Side-chain swaps in a nanobody directed at a Merismopedia glauca nuclease

The target was a nuclease from Merismopedia glauca CCAP 1448/3, possibly a single domain of the full protein. Its site comprised two helical stretches and an adjoining loop, and the binder was a nanobody (VHH).

Target sequence: MNRKNAFYPFLFPVNFLANWASTLFSTVAVVTLIAPQATGQTQLLELSCPEQQKLLTQAAIGLEYPSESDYPLSYFRFSQIGSFPTASTFAYLVRSREPAIQINAEEFFQKATRIYPGMSQQQILTAKRFKVLEAALKANYTQLTIYRIGTVEVYIYIAGINSCGLTGLQTVEIET

Starting nanobody: EVQLVESGGGLVQAGGSLRLSCVASGIDDPLDFMAWYRQPPGNERDWVATIFFDIKLYADSVKGRFTVSRDNAKNTLYLQMNSLEPEDTATYYCWDPLNGIWGQGTLVTVSS

Residues are numbered sequentially along each chain, not by an antibody scheme. On the target, the loop ran from T42 to L47, one helical stretch from E51 to A59, and the other from K128 to A139. In the starting design, the nanobody framework met the loop, CDR2 lay mainly along the first helix and reached across to the second, and CDR1 and CDR3 met the second. All structures and binding outcomes described here were predicted by computation, and none was measured.

1. With F53->N in CDR2, predicted binding weakened. The phenylalanine had rested against target Q58 and V132, spanning both helices, whereas asparagine only grazed Q58. The neighbouring binder residue F52 also lost its contact with target A136. A small polar side chain appeared unable to replace the ring, and the starting design remained the parent sequence.

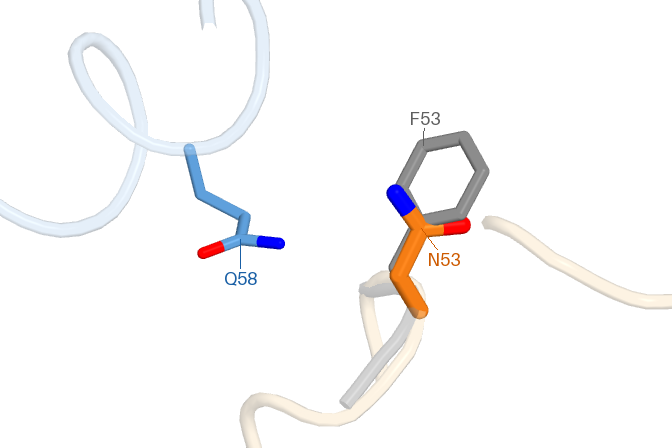
F53->N beside target Q58, with the old side chain in gray, the new one in orange and the target in blue. These views use one predicted model apiece and draw its polar contacts as dashes; the text goes by what most predictions agree on, which may be fewer bonds.

2. When I55->L was made in CDR2, predicted binding to the target went up. Isoleucine had contacted target K54 and Q58, while leucine lay against target K54 and L55. The two side chains are equal in size but branch differently, so the gain probably reflected a better fit to the helix. This mutant became the parent sequence.

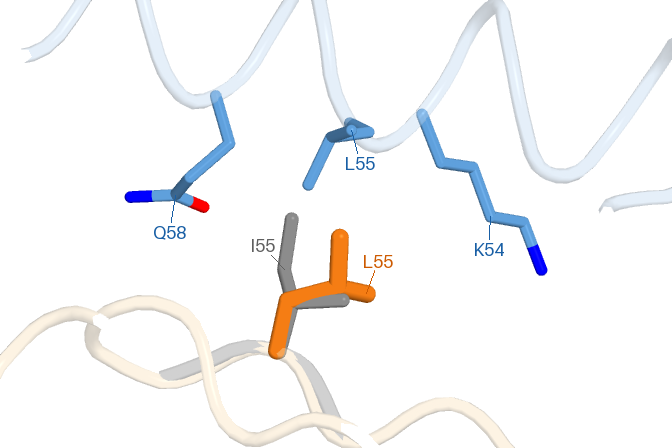
I55->L with target residues K54, L55 and Q58.

3. Computed against the parent sequence, F53->D was strongly negative for binding. The mutant could not be placed reliably on the target, so no new contacts could be assigned. Aspartate removed the ring that had covered target Q58 and V132, and burying a charge beside valine would probably be costly. The swap was dropped.

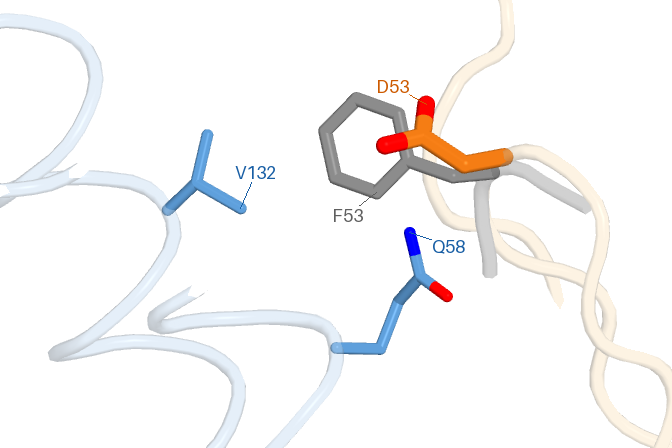
F53->D laid onto the parent's pose, with target Q58 and V132.

4. With F52->R and F53->N together, modelled binding weakened sharply. In CDR2, F52 had occupied a largely nonpolar patch formed by target L55, Q58, A59, V132 and A136. The mutant adopted a different pose, in which arginine touched target A59 and V132 and hydrogen-bonded to the backbone of Q58, A59 and I61, but came close to the like charge of R129. Binder N53 only brushed target K128, R129 and V132. The new hydrogen bonds apparently did not make up for the loss of both rings, and the pair was discarded.

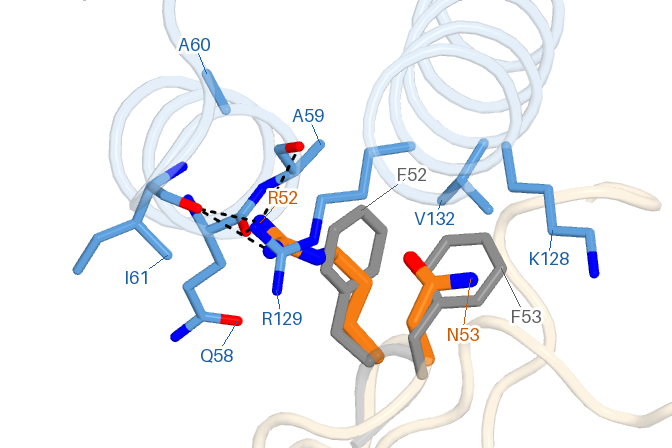
F52->R and F53->N with target Q58 to I61, K128, R129 and V132.

5. When W95->I was made in CDR3, predicted binding went down. Tryptophan had lain against Q43 in the target loop, and isoleucine made no lasting contact. The pose shifted, and binder T50 lost its contact with target L45. The large ring may therefore have helped to seat the nanobody on the loop, and W95 was retained.

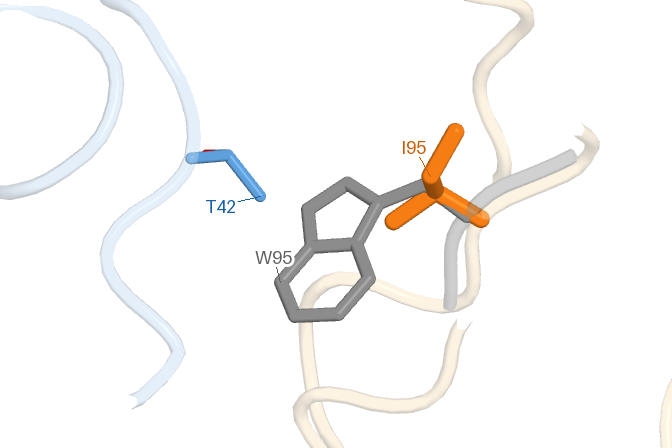
W95->I near target T42.

6. Computed against the parent sequence, D32->I in CDR1 with F53->Y in CDR2 was positive for binding. Aspartate had made no stable contact, while isoleucine lightly touched target V132. Tyrosine kept the ring's contacts with target Q58 and V132, and binder F33 gained contacts with target L45 and A139. Removing a charge near a nonpolar surface and adding a hydroxyl were both plausible benefits, but their effects were not separated. Both swaps entered the parent sequence.

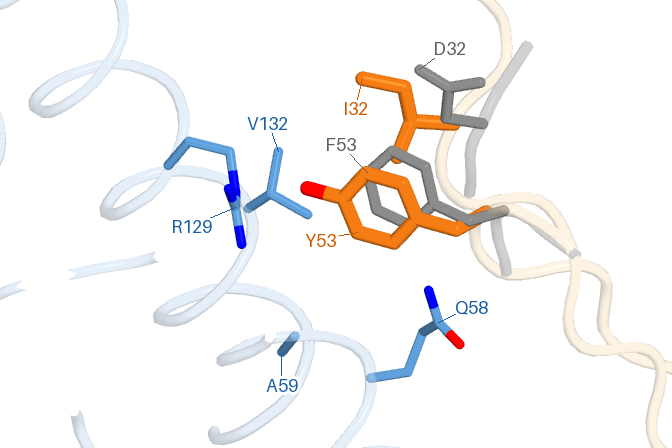
D32->I and F53->Y with target Q58, A59, R129 and V132.

7. With Y53->P, predicted binding weakened greatly. The proline residue formed a backbone hydrogen bond to target Q58 but gave up the ring's packing against Q58 and V132. Binder F52 lost target A136, and framework Y37 lost its hydrogen bond to the backbone of target Q43. Besides removing aromatic surface, proline may have constrained CDR2 unfavourably. Tyrosine was kept.

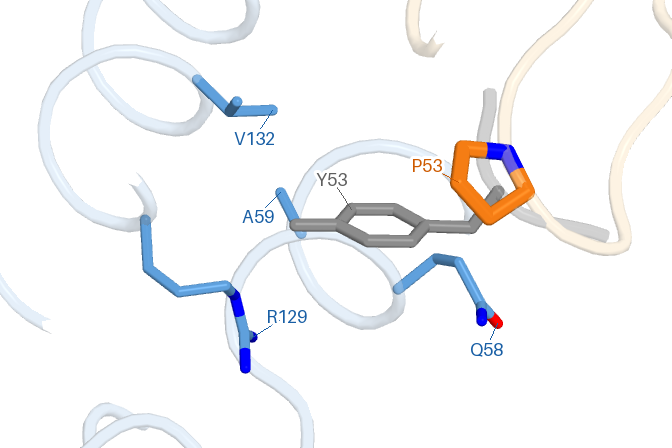
Y53->P with target Q58, A59, R129 and V132.

8. When L55->D was made in the binder's CDR2, modelled binding fell. Leucine had leaned on target K54; aspartate touched both K54 and Q58 and formed a salt bridge with K54. These contacts did not explain the decline. One possibility is that the salt bridge failed to repay the cost of stripping water from the carboxylate. Leucine stayed.

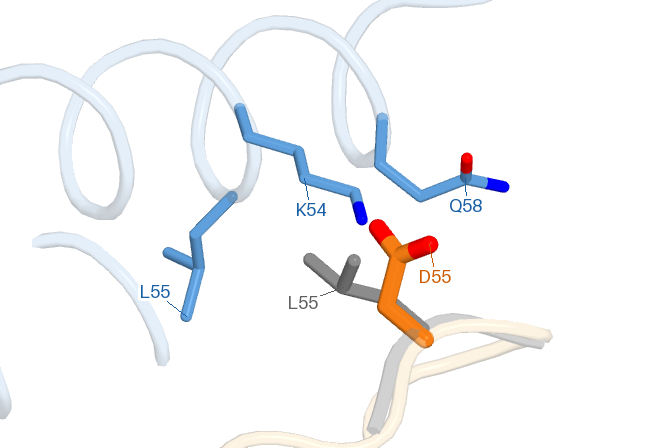
Binder L55->D with target K54, L55 and Q58.

9. Computed against the parent sequence, the CDR3 pair L98->V and G100->E came out positive for binding. Leucine had reached target K131, V132 and A135, whereas valine touched only V132. Glutamate formed a salt bridge with target K138, where glycine had made no persistent contact. Elsewhere, binder D29 regained its salt bridge with target K128, and binder F33 lost target L45. Better charge pairing with this lysine-rich helix may have contributed, although neither swap was tested alone. Both were carried forward.

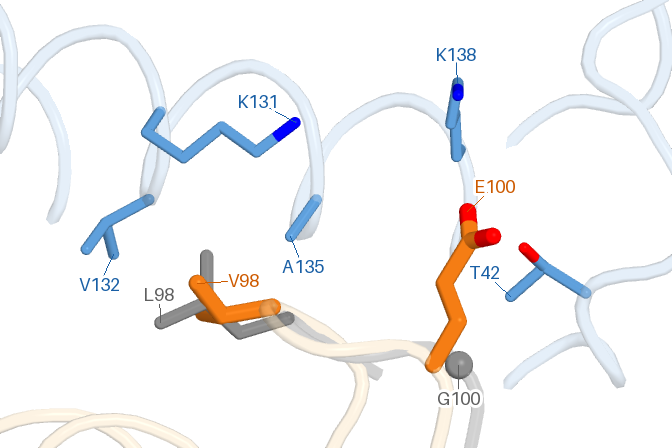
L98->V and G100->E with target T42, K131, V132, A135 and K138.

10. With I32->W in CDR1 and E100->S in CDR3, predicted binding held steady. Neither new side chain engaged the target consistently, so the light contact with target V132 and the salt bridge with K138 both disappeared. Binder D29 gained packing against target K128. The K138 salt bridge thus seemed dispensable, unless the accompanying changes offset its loss. The parent sequence was unchanged.

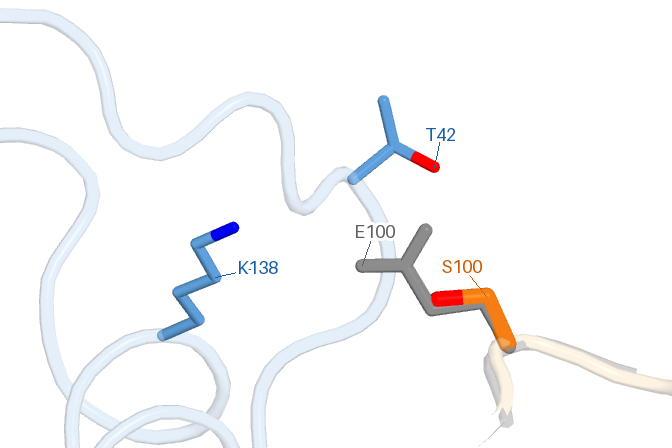
E100->S with target T42 and K138.

11. When Y58->M was made in CDR2, predicted binding stayed about the same. Tyrosine had only skimmed target E51, and methionine held no regular contact. The result was consistent with a peripheral position that contributed little, and the swap was not adopted.

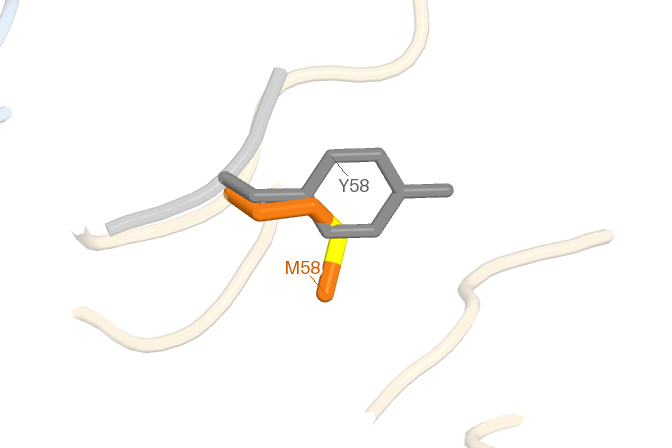
Y58->M, with no target residue close enough to be drawn.

12. Computed against the parent sequence, F33->I in CDR1 was negative for binding. Phenylalanine had covered target A135 and A136, while isoleucine reached only A136, and binder Y53 lost target V132. New contacts from binder D29, I32 and P97 to target K128, V132 and A135, respectively, did not compensate. Alanines leave a shallow surface on a helix, which a broad ring probably covered better than a branched chain. F33 was retained.

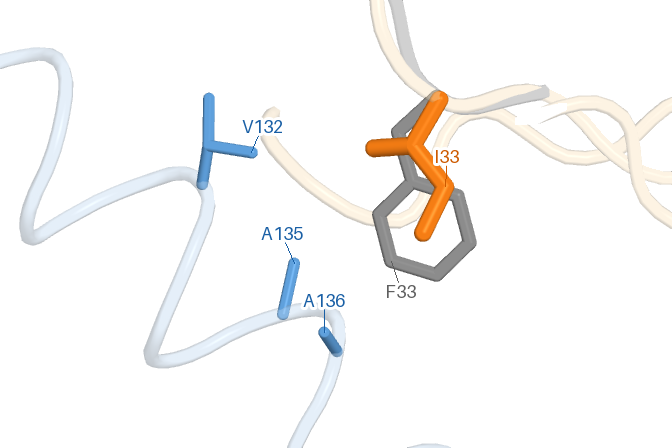
F33->I with target V132, A135 and A136.

13. With Y53->G, modelled binding weakened. In this parent, tyrosine lay against target Q58 and V132 and hydrogen-bonded to R129; glycine did none of this. Binder I32 settled against target V132, but binder F52 lost target A136, as it had with the single asparagine and proline swaps. This pattern suggested that a ring at position 53 also supported its neighbour. The mutant was set aside.

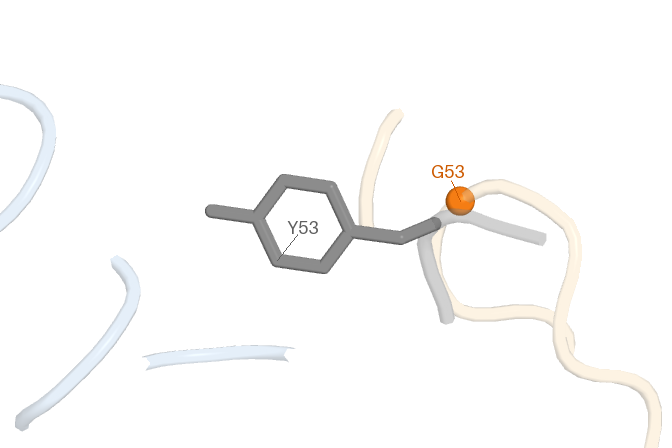
Y53->G, shown without target residues because none is near enough.

14. When Y53->F and L55->K were made together in CDR2, predicted binding dropped steeply. Phenylalanine kept the contacts with target Q58 and V132 but lacked the hydrogen bond to R129. Lysine retained target Q58 and lost leucine's contact with K54, while binder W95 gained a contact with target Q43. Phenylalanine had been accommodated in earlier parents, which made a positive charge near target K54 the likelier cause, though the swaps were not isolated. Neither was kept.

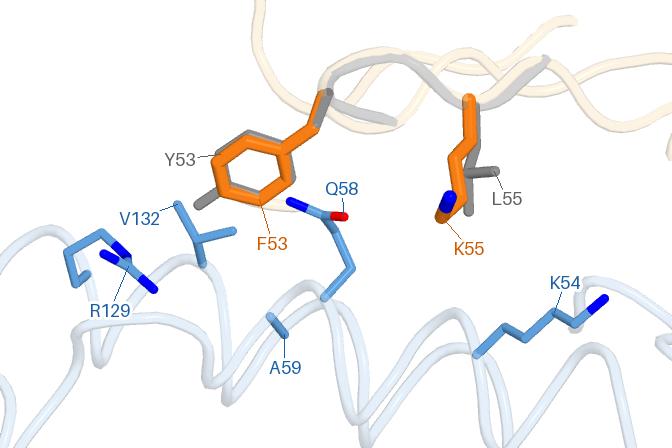
Y53->F and L55->K with target K54, Q58, A59, R129 and V132.

15. Computed against the parent sequence, F52->H with L57->F in CDR2 was flat for binding. Histidine kept target L55 and Q58 and hydrogen-bonded to the backbone of that L55, but gave up A59, V132 and A136. At position 57, phenylalanine kept target L47 and E51 and added L55. Binder F33 gained target L45 and L55, binder D29 gained packing against target K128, and framework K63 lost its salt bridge with target E51. Gains and losses may have cancelled, and the parent sequence stood.

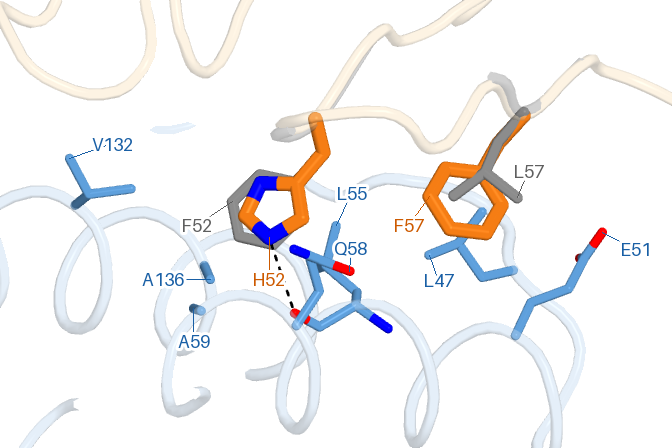
F52->H and L57->F with target L47, E51, L55, Q58, A59, V132 and A136.

16. With F33->L in CDR1 and V98->T in CDR3, predicted binding weakened severely. Leucine still met target A135 and A136, and threonine touched target K131 as well as V132. However, the pose shifted: binder F52 lost target A136, and binder Y53 lost both V132 and its hydrogen bond to R129, although binder D29 gained packing against target K128. The damage seemed to lie in the disturbed CDR2 contacts and could not be assigned to either swap. Both were dropped.

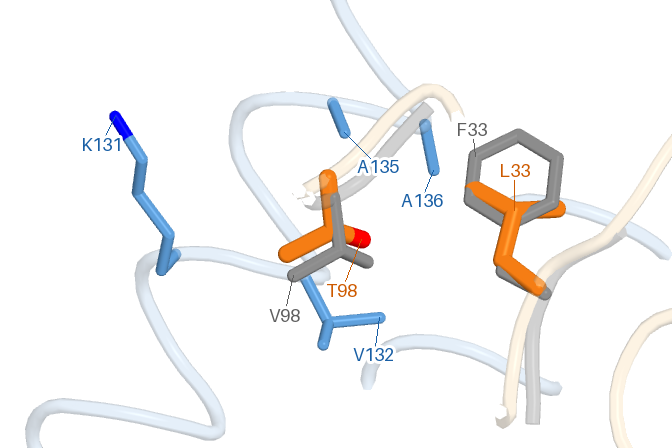
F33->L and V98->T with target K131, V132, A135 and A136.

The best design overall was mutant 9, which carried D32->I, F53->Y, I55->L, L98->V and G100->E. It was predicted to bind far better than the starting nanobody, and its interface was modelled with confidence.

Final nanobody: EVQLVESGGGLVQAGGSLRLSCVASGIDDPLIFMAWYRQPPGNERDWVATIFYDLKLYADSVKGRFTVSRDNAKNTLYLQMNSLEPEDTATYYCWDPVNEIWGQGTLVTVSS

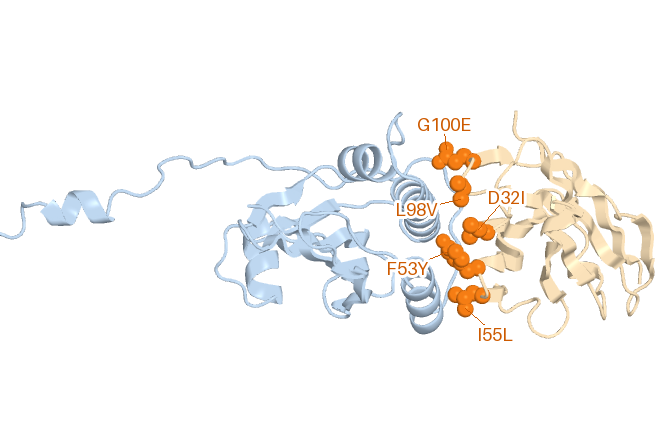
The whole final complex, with the target in pale blue, the binder in pale orange and the side chains that differ from the start as orange spheres.

For this target, the predictions favoured an aromatic core on the binder: F33 over target A135 and A136, F52 between the helices, and Y53 across Q58 and V132 with a hydrogen bond to R129. Every mutant lacking a ring at 53 or 33 fared worse, while histidine at 52 was tolerated alongside F57. Leucine was the preferred residue at binder position 55, beside target K54. The target loop was held by binder Y37, W47, T50, L57 and W102, and tryptophan was preferred to isoleucine at 95.

Around that core, the favoured design placed nonpolar I32 and V98 near target V132 and paired binder D29, K63 and E100 with target K128, E51 and K138, although the last two salt bridges were each lost in mutants with little predicted change. The predictions argued against small residues, aspartate or proline at 53, aliphatic replacements at 33, and aspartate at 55. Arginine at 52 and lysine at 55 also appeared unfavourable, but only double mutants tested them. Added hydrogen bonds or salt bridges did not improve predicted binding when they came at the expense of the core's nonpolar side chains.